Redesigning a Minibinder Against a DUF4440 Domain-Containing Protein

A binder for this site had to cover a patch of aromatic and aliphatic side chains, spread over helix, strand and loop, while accommodating the polar and charged groups around it. Burying nonpolar surface favors association, but burying a polar group without a partner is costly. The target was a DUF4440 domain-containing protein from Acidobacteriota, and the starting design was a 64-residue minibinder.

Target sequence: MAAAEQVIQGILQQIETAWNRYDSVSLAAAFAEDANFIQIFGGQLDGRAAIEAAHRHIFETIYRGSHASFVLRSIRFLRPDVAVVFARAHVKFKEGNEAREIETRPTLIVVKEQDKWQIVAFQNTKISEVPAAAQAAARLAT

Starting binder sequence: MRRPMTPRERRLYRRYERFLRRNAEARDSGDKRALFAAAQKQFSFEELLQIFFLRPEFFGDAAR

A model of the two together, with the target as the first chain:
Amino acid sequence: MAAAEQVIQGILQQIETAWNRYDSVSLAAAFAEDANFIQIFGGQLDGRAAIEAAHRHIFETIYRGSHASFVLRSIRFLRPDVAVVFARAHVKFKEGNEAREIETRPTLIVVKEQDKWQIVAFQNTKISEVPAAAQAAARLAT
Amino acid sequence: MRRPMTPRERRLYRRYERFLRRNAEARDSGDKRALFAAAQKQFSFEELLQIFFLRPEFFGDAAR
Repeated sequence: MAAAEQVIQGILQQIETAWNRYDSVSLAAAFAEDANFIQIFGGQLDGRAAIEAAHRHIFETIYRGSHASFVLRSIRFLRPDVAVVFARAHVKFKEGNEAREIETRPTLIVVKEQDKWQIVAFQNTKISEVPAAAQAAARLAT
Repeated sequence: MRRPMTPRERRLYRRYERFLRRNAEARDSGDKRALFAAAQKQFSFEELLQIFFLRPEFFGDAAR
């Protein structure tokens, strides 16, 4: 495995470990100071400080006690120091007493500066089921 | 850091501001568990996730 790919895999591991320890500081440290973050409903945060504060709050509230996994799917190097990273994430949590799960496909832009790879952009996509009627129509059209 | 909110985001933000005013005692005492329990009665998970990413300064260091 190339050294850059190994480091980028480590970034996903850092995020997963930080989530599961509810450590918003360690999670945010994976991001550049001026990074942009877009969550699954389109809300945007700008800057590491905002990313840290939002994650601290959700770890104390809606995601308290949650468990996440982040799995690398592929890496595309645009330049030796710029990569697009495609991942899959799975979060198990509770809403009140109800167990819930969300699966997502995050896309990350990572950039190497001064021997350090950091996330400069994180955009998340929620995996949603296609309604049954639309699935049937799509199969008939193909 | 402060990008403009869409009309939908602003309506949700205003609902949450009103919620905070009605629950000012819990907010100001720092009783985060009571405040969140009250919020869960009024807002869905999806709404709370959106709110917490709109203006995180409401929920971070200023919650005292």

Every structure and outcome here was computed, and none rests on a measurement of affinity. A script chose the changes, making each candidate from the best design so far, the incumbent, against which it was then compared.

1. The change F59H replaced binder Phe59, a loop residue that lay against target His57. The candidate ranked worse than the starting design. It could not be placed reliably on the target, so its contacts were unknown, but the more polar imidazole may have been a poor substitute for a hydrophobic phenyl ring.

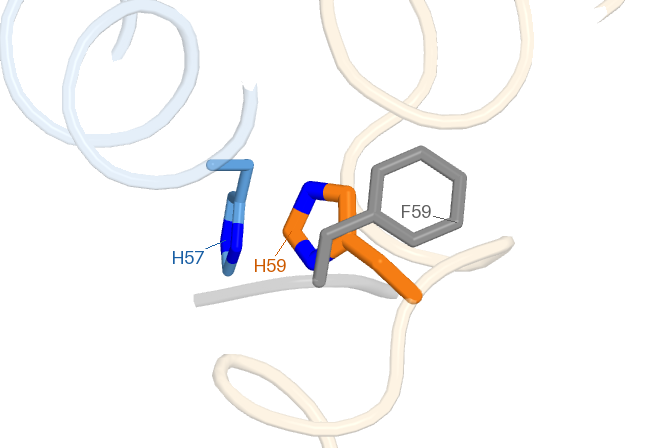
F59H is shown near target His57, with the old side chain in gray, the new one in orange and the target residue in blue. These views use one predicted model apiece and draw its polar contacts as dashes; the text follows the consensus of the predictions, so the two can differ.

2. In the binder's second helix, F36G removed the ring of Phe36, which rested on target Thr61 and Ile62. This candidate ranked far worse, and its position on the target was uncertain. Glycine probably left nonpolar surface uncovered, and its flexibility may also have destabilized the helix.

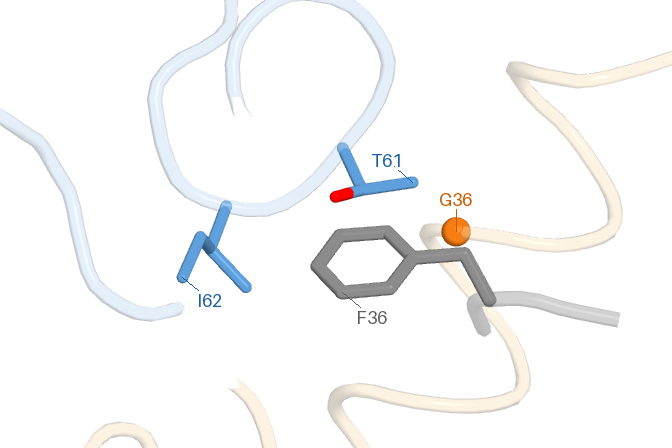
F36G is shown with target Thr61 and Ile62.

3. Near the binder's amino terminus, R3Q replaced Arg3, a loop residue touching target Gln44. The ranking was essentially unchanged, and the incumbent stayed. Gln3 made no consistent contact with the target, which suggested that the arginine's contact had contributed little.

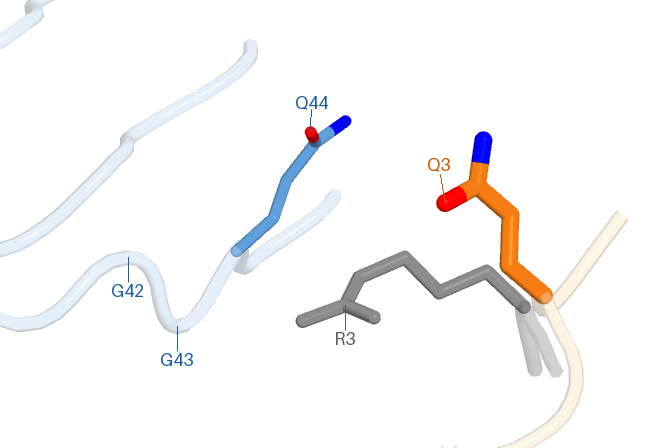
R3Q appears beside target Gly42, Gly43 and Gln44.

4. Q50S shortened Gln50 in the binder's third helix, where it met target Phe41. The modelled interaction got weaker. Ser50 only grazed target Gln39, and although binder Leu54 gained contact with target Gly43 and Leu45, binder Phe45 parted from target Glu95 and binder Glu46 lost its salt bridge to target Arg100. Serine was probably too short to cover Phe41.

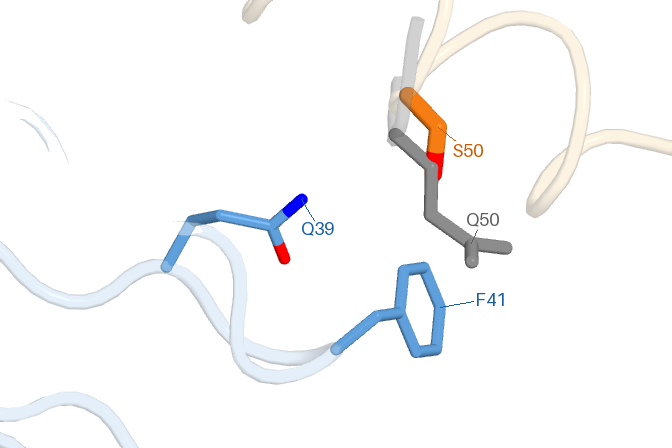
Q50S is drawn with target Gln39 and Phe41.

5. F59M put a flexible thioether chain in place of binder Phe59, the ring against target His57. The candidate underperformed in silico. Met59 found no lasting partner, and binder Phe45 lost its packing against target Glu95. Hydrophobicity alone apparently could not replace the flat phenyl ring in this loop.

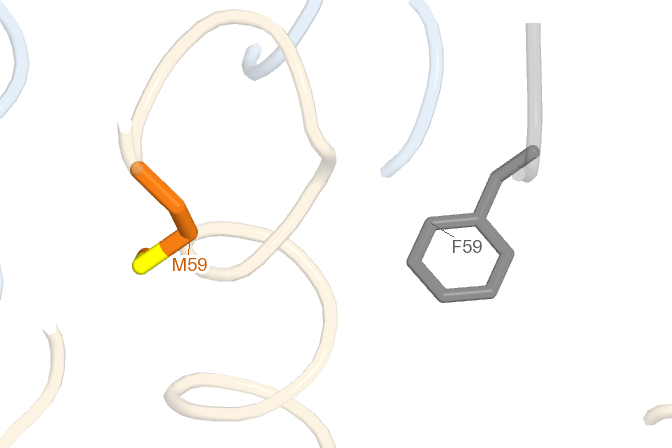
F59M is shown with the old binder laid onto the new pose and no target residue near enough to draw.

6. R33L removed the charge of binder Arg33, a second-helix residue close to the likewise positive target Arg64. The result was predicted to bind more weakly, and no dependable bound arrangement emerged. Relieving repulsion might have been expected to help, so the original contacts did not explain the loss.

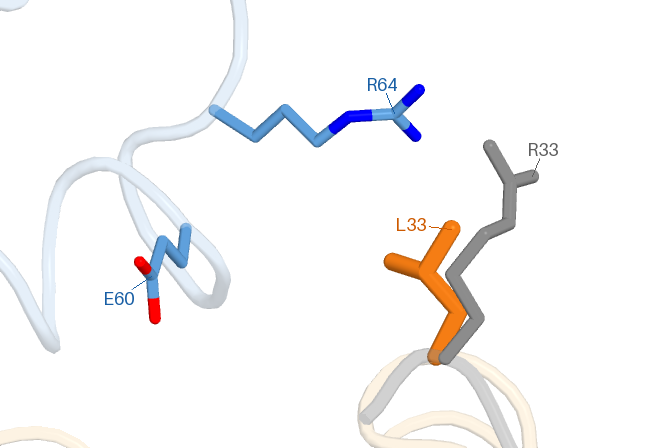
R33L appears with target Glu60 and Arg64.

7. G60Q added a side chain to binder Gly60, a loop residue that just brushed target Arg56. This candidate ranked worse, and Gln60 formed no persistent contact with the target. Glycine allows backbone angles that strain other residues, and the loop may have depended on that freedom.

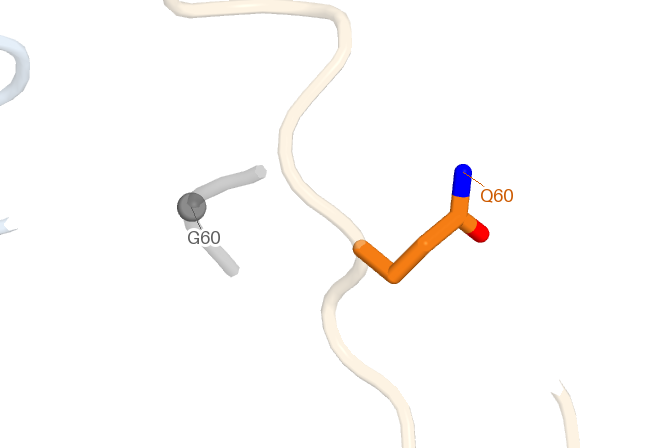
G60Q is shown with the old binder superimposed on the new pose and no target residue within drawing range.

8. P56L altered Pro56 in the binder's third helix, which nestled among target Leu45, Ala50, Ala53 and Ala54. The modelled interaction got much weaker, and the complex could not be predicted with confidence. A surface lined by alanines can let a partner approach closely, so leucine may have projected too far to fit.

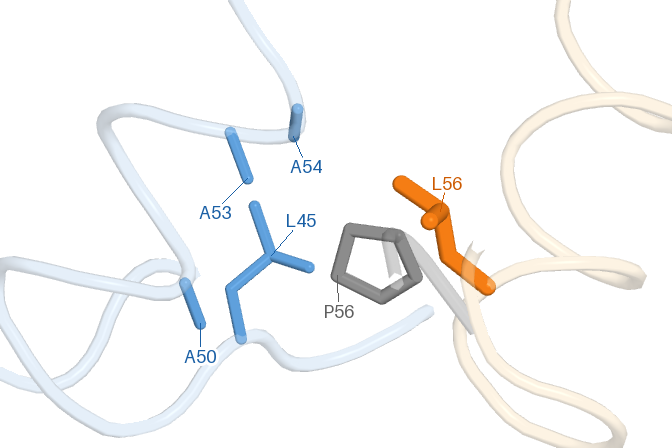
P56L is drawn among target Leu45, Ala50, Ala53 and Ala54.

9. F36V substituted a small branched side chain for binder Phe36, the neighbor of target Thr61 and Ile62. The candidate ranked about level with the incumbent and was not kept. Val36 still touched Thr61. Elsewhere, gains such as a hydrogen bond from binder Asp61 to target His57 came with losses such as the salt bridge from binder Glu46 to target Arg100. Set beside the glycine result, this suggested that the position needed some nonpolar bulk, though not necessarily a ring.

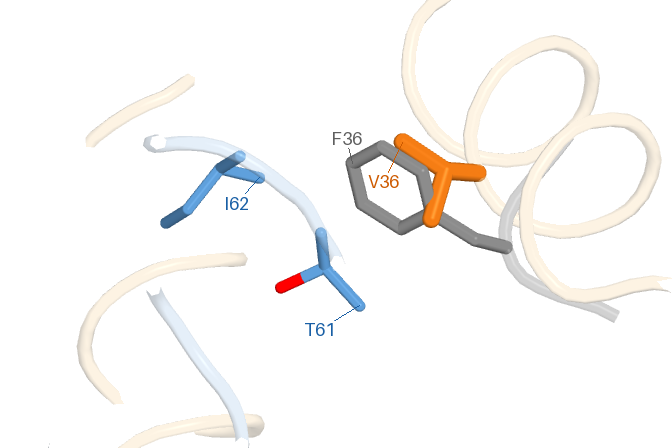
F36V appears beside target Thr61 and Ile62.

10. F45I replaced Phe45 in the binder's third helix, which contacted target Ile62, Tyr63, Phe93, Glu95 and Ile102 and made a backbone hydrogen bond to Glu95. The candidate underperformed in silico, and its placement was unreliable. Although isoleucine is hydrophobic, its branched shape probably suited this space less well than a flat ring.

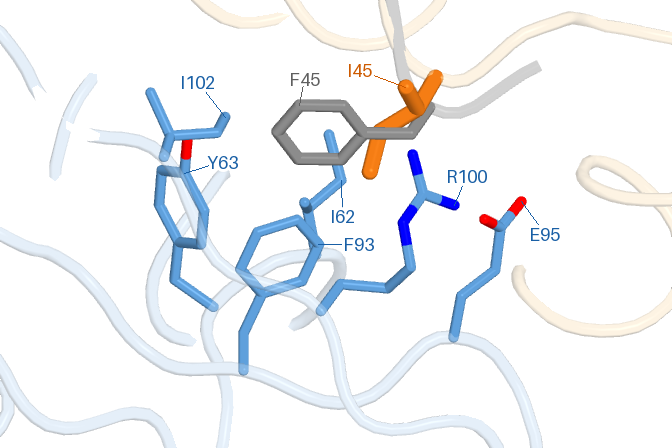
F45I is shown with target Ile62, Tyr63, Phe93, Glu95, Arg100 and Ile102.

11. P56D introduced a carboxylate at binder Pro56, facing target Leu45, Ala50, Ala53 and Ala54. This design was predicted to bind more weakly. Asp56 kept only glancing contact with Ala53 and Ala54, probably because the nonpolar patch offered nothing to repay the cost of stripping water from a charge.

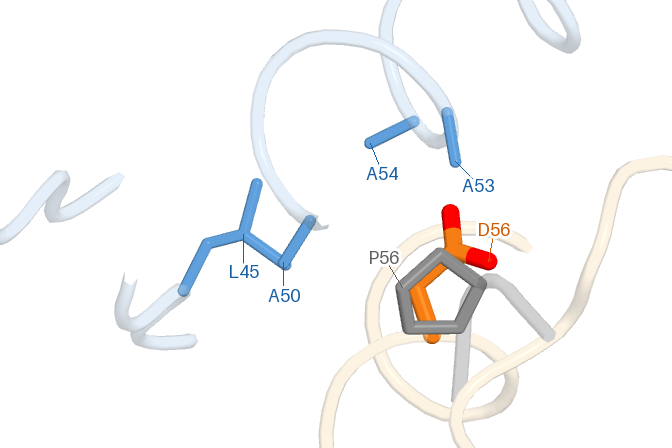
P56D appears with target Leu45, Ala50, Ala53 and Ala54.

12. R33G deleted the side chain of binder Arg33, which lay near target Arg64. The candidate ranked worse. Gly33 had no regular target contact, and binder Pro56 drew away from target Ala54. Since leucine had also fared poorly here, arginine may have served the binder itself, as a soluble residue that favors a helix.

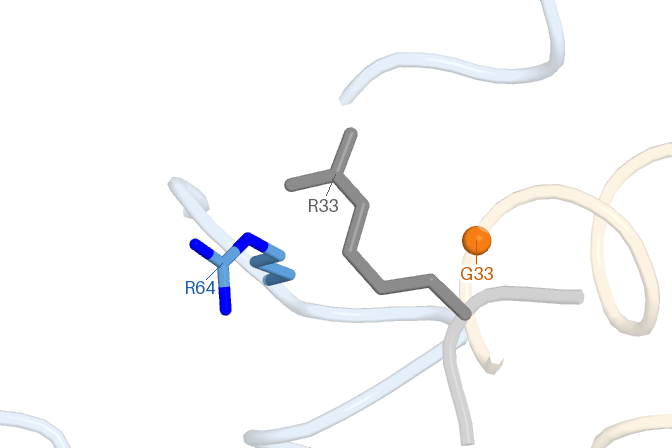
R33G is drawn near target Arg64.

13. E46D took a methylene from binder Glu46, a third-helix residue that leaned on target Phe41 and formed a salt bridge with target Arg100. The modelled interaction got weaker. Asp46 retained Phe41 but lost the bridge, while binder Phe45 separated from target Glu95 and binder Phe52 from target His57. With the charge conserved, shorter reach was a likely cause, though aspartate is also less favorable in helices.

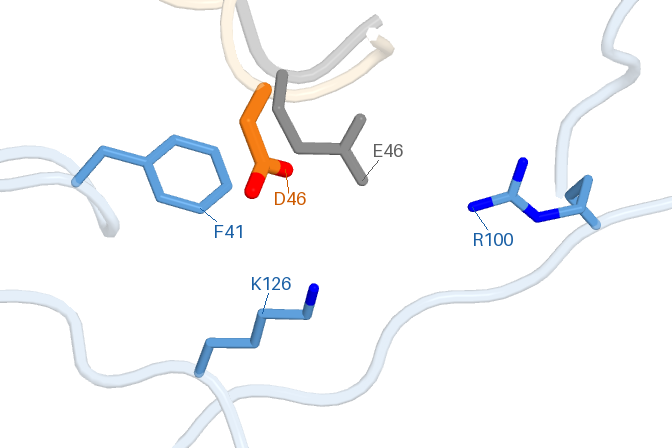
E46D is shown with target Phe41, Arg100 and Lys126.

14. D61Q neutralized binder Asp61, a loop residue in a salt bridge with target Arg56. Weaker binding was predicted. Gln61 held no stable contact with the target, and among other shifts, binder Phe52 left target His57 and Ile58. The charge pair had probably helped anchor the binder's tail.

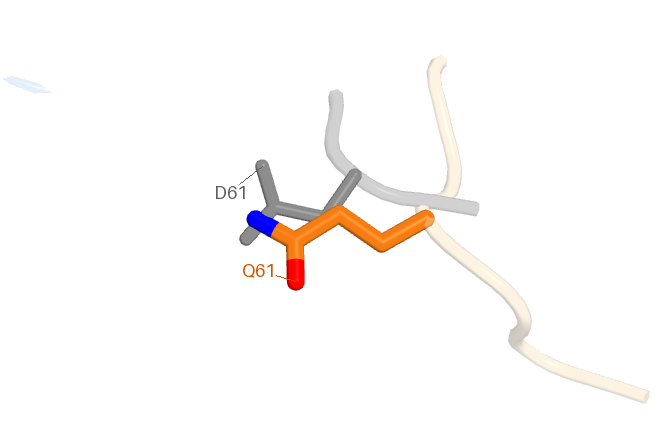
D61Q is shown with the old binder overlaid on the new pose and no target residue close enough to include.

15. P56V placed a branched side chain at binder Pro56, against target Leu45, Ala50, Ala53 and Ala54. The candidate ranked better and became the incumbent. Val56 touched the same target residues, and binder Asp61 gained contact with Ala53, although binder Phe53 lost target His55 and Ile58, and binder Phe59 lost target His57. The contacts alone did not explain the gain. Being shorter than leucine and, unlike aspartate, nonpolar, valine plausibly fitted the patch more snugly.

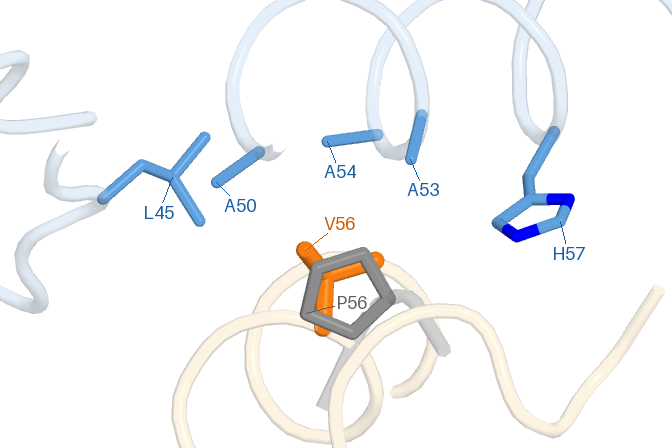
P56V is drawn with target Leu45, Ala50, Ala53, Ala54 and His57.

16. A62P, made on the design carrying Val56, replaced binder Ala62, a loop residue with no settled target contact. The ranking hardly moved, and the change was not retained. Pro62 also stayed clear of the target, so restricting the backbone here seemed to matter little.

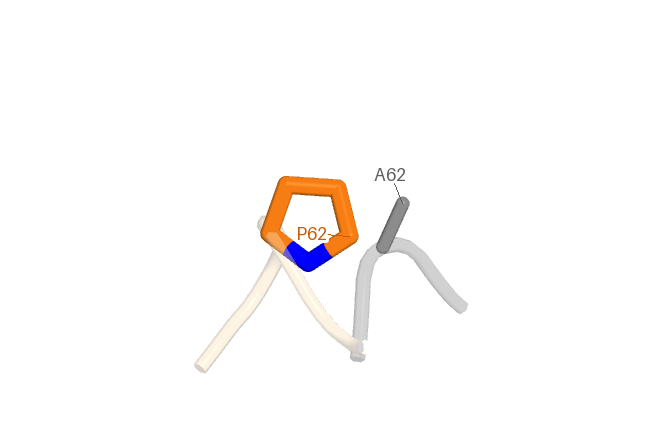
A62P appears with no target residue near enough to draw.

17. F45H put an imidazole at binder Phe45, which touched target Ile62, Tyr63, Phe93, Glu95 and Ile102. The candidate was predicted to bind more tightly and became the incumbent, carrying F45H/P56V. His45 gave up packing against Glu95 and Ile102 but kept the other contacts, including the backbone hydrogen bond to Glu95, and added a hydrogen bond to Tyr63. Binder Glu46 gained a salt bridge with target Lys126, and binder Phe53 regained target Ile58. Histidine probably helped by preserving the flat ring that isoleucine lacked while supplying a polar partner for the tyrosine.

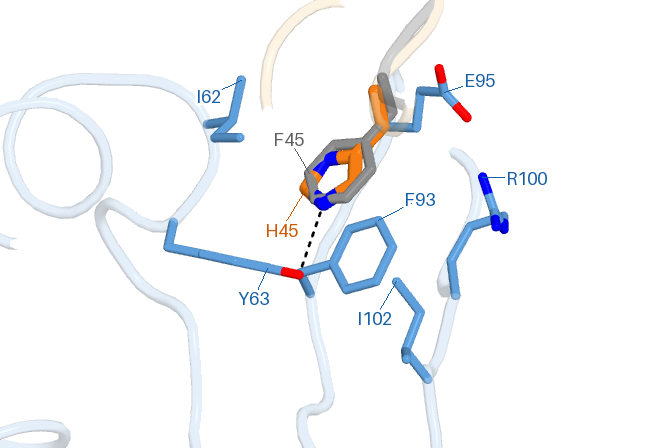
F45H is shown among target Ile62, Tyr63, Phe93, Glu95, Arg100 and Ile102.

18. R33F introduced an aromatic ring at binder Arg33, which had no sustained target contact in the incumbent. The candidate underperformed in silico by a wide margin. Phe33 lay against target Arg64, while binder Glu57 lost contact with target Gly43. These small shifts did not account for so large a decline, again suggesting an indirect role for the arginine.

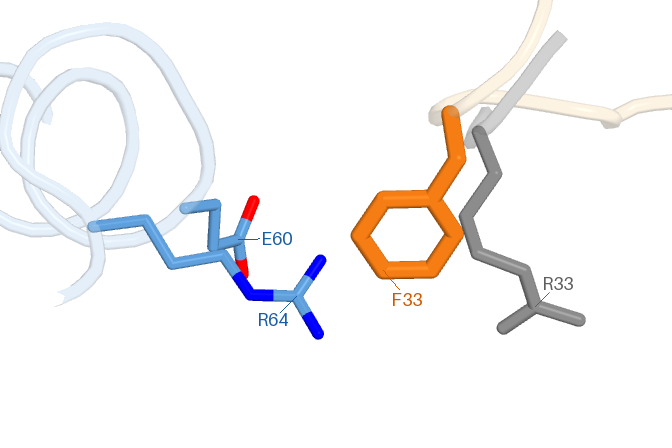
R33F is drawn with target Glu60 and Arg64.

The best design overall was F45H/P56V. It ranked far better than the starting design, and its interface was predicted with confidence.

Final binder sequence: MRRPMTPRERRLYRRYERFLRRNAEARDSGDKRALFAAAQKQFSHEELLQIFFLRVEFFGDAAR

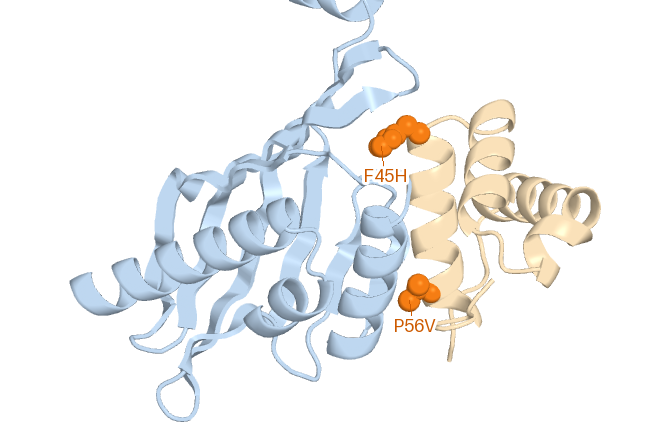
The final complex is shown with the target in pale blue, the binder in pale orange and the side chains changed by F45H/P56V as orange spheres.

The predictions favored a binder whose third helix laid a hydrophobic face across the target. Binder Leu48, Leu49, Phe52 and Phe53 covered a surface that included target Phe37, Phe41, Leu45, Ile58 and Ile62, although these binder positions were never varied. Beside them, the models preferred a compact nonpolar residue such as valine at binder position 56, a flat ring able to hydrogen bond with target Tyr63 at position 45, and some nonpolar bulk at position 36. Around this core, they favored polar side chains of suitable reach and charge: binder Gln50 against target Phe41, binder Glu46 paired with target Arg100 and Lys126, and binder Asp61 paired with target Arg56.

On the binder, the predictions disfavored leucine or aspartate at 56, isoleucine at 45, glycine at 36, shorter side chains at 46 and 50, and loss of the charge at 61. They also favored retaining Arg33, Phe59 and Gly60, for which every replacement tried ranked worse even though none made steady contact in the final modelled interface.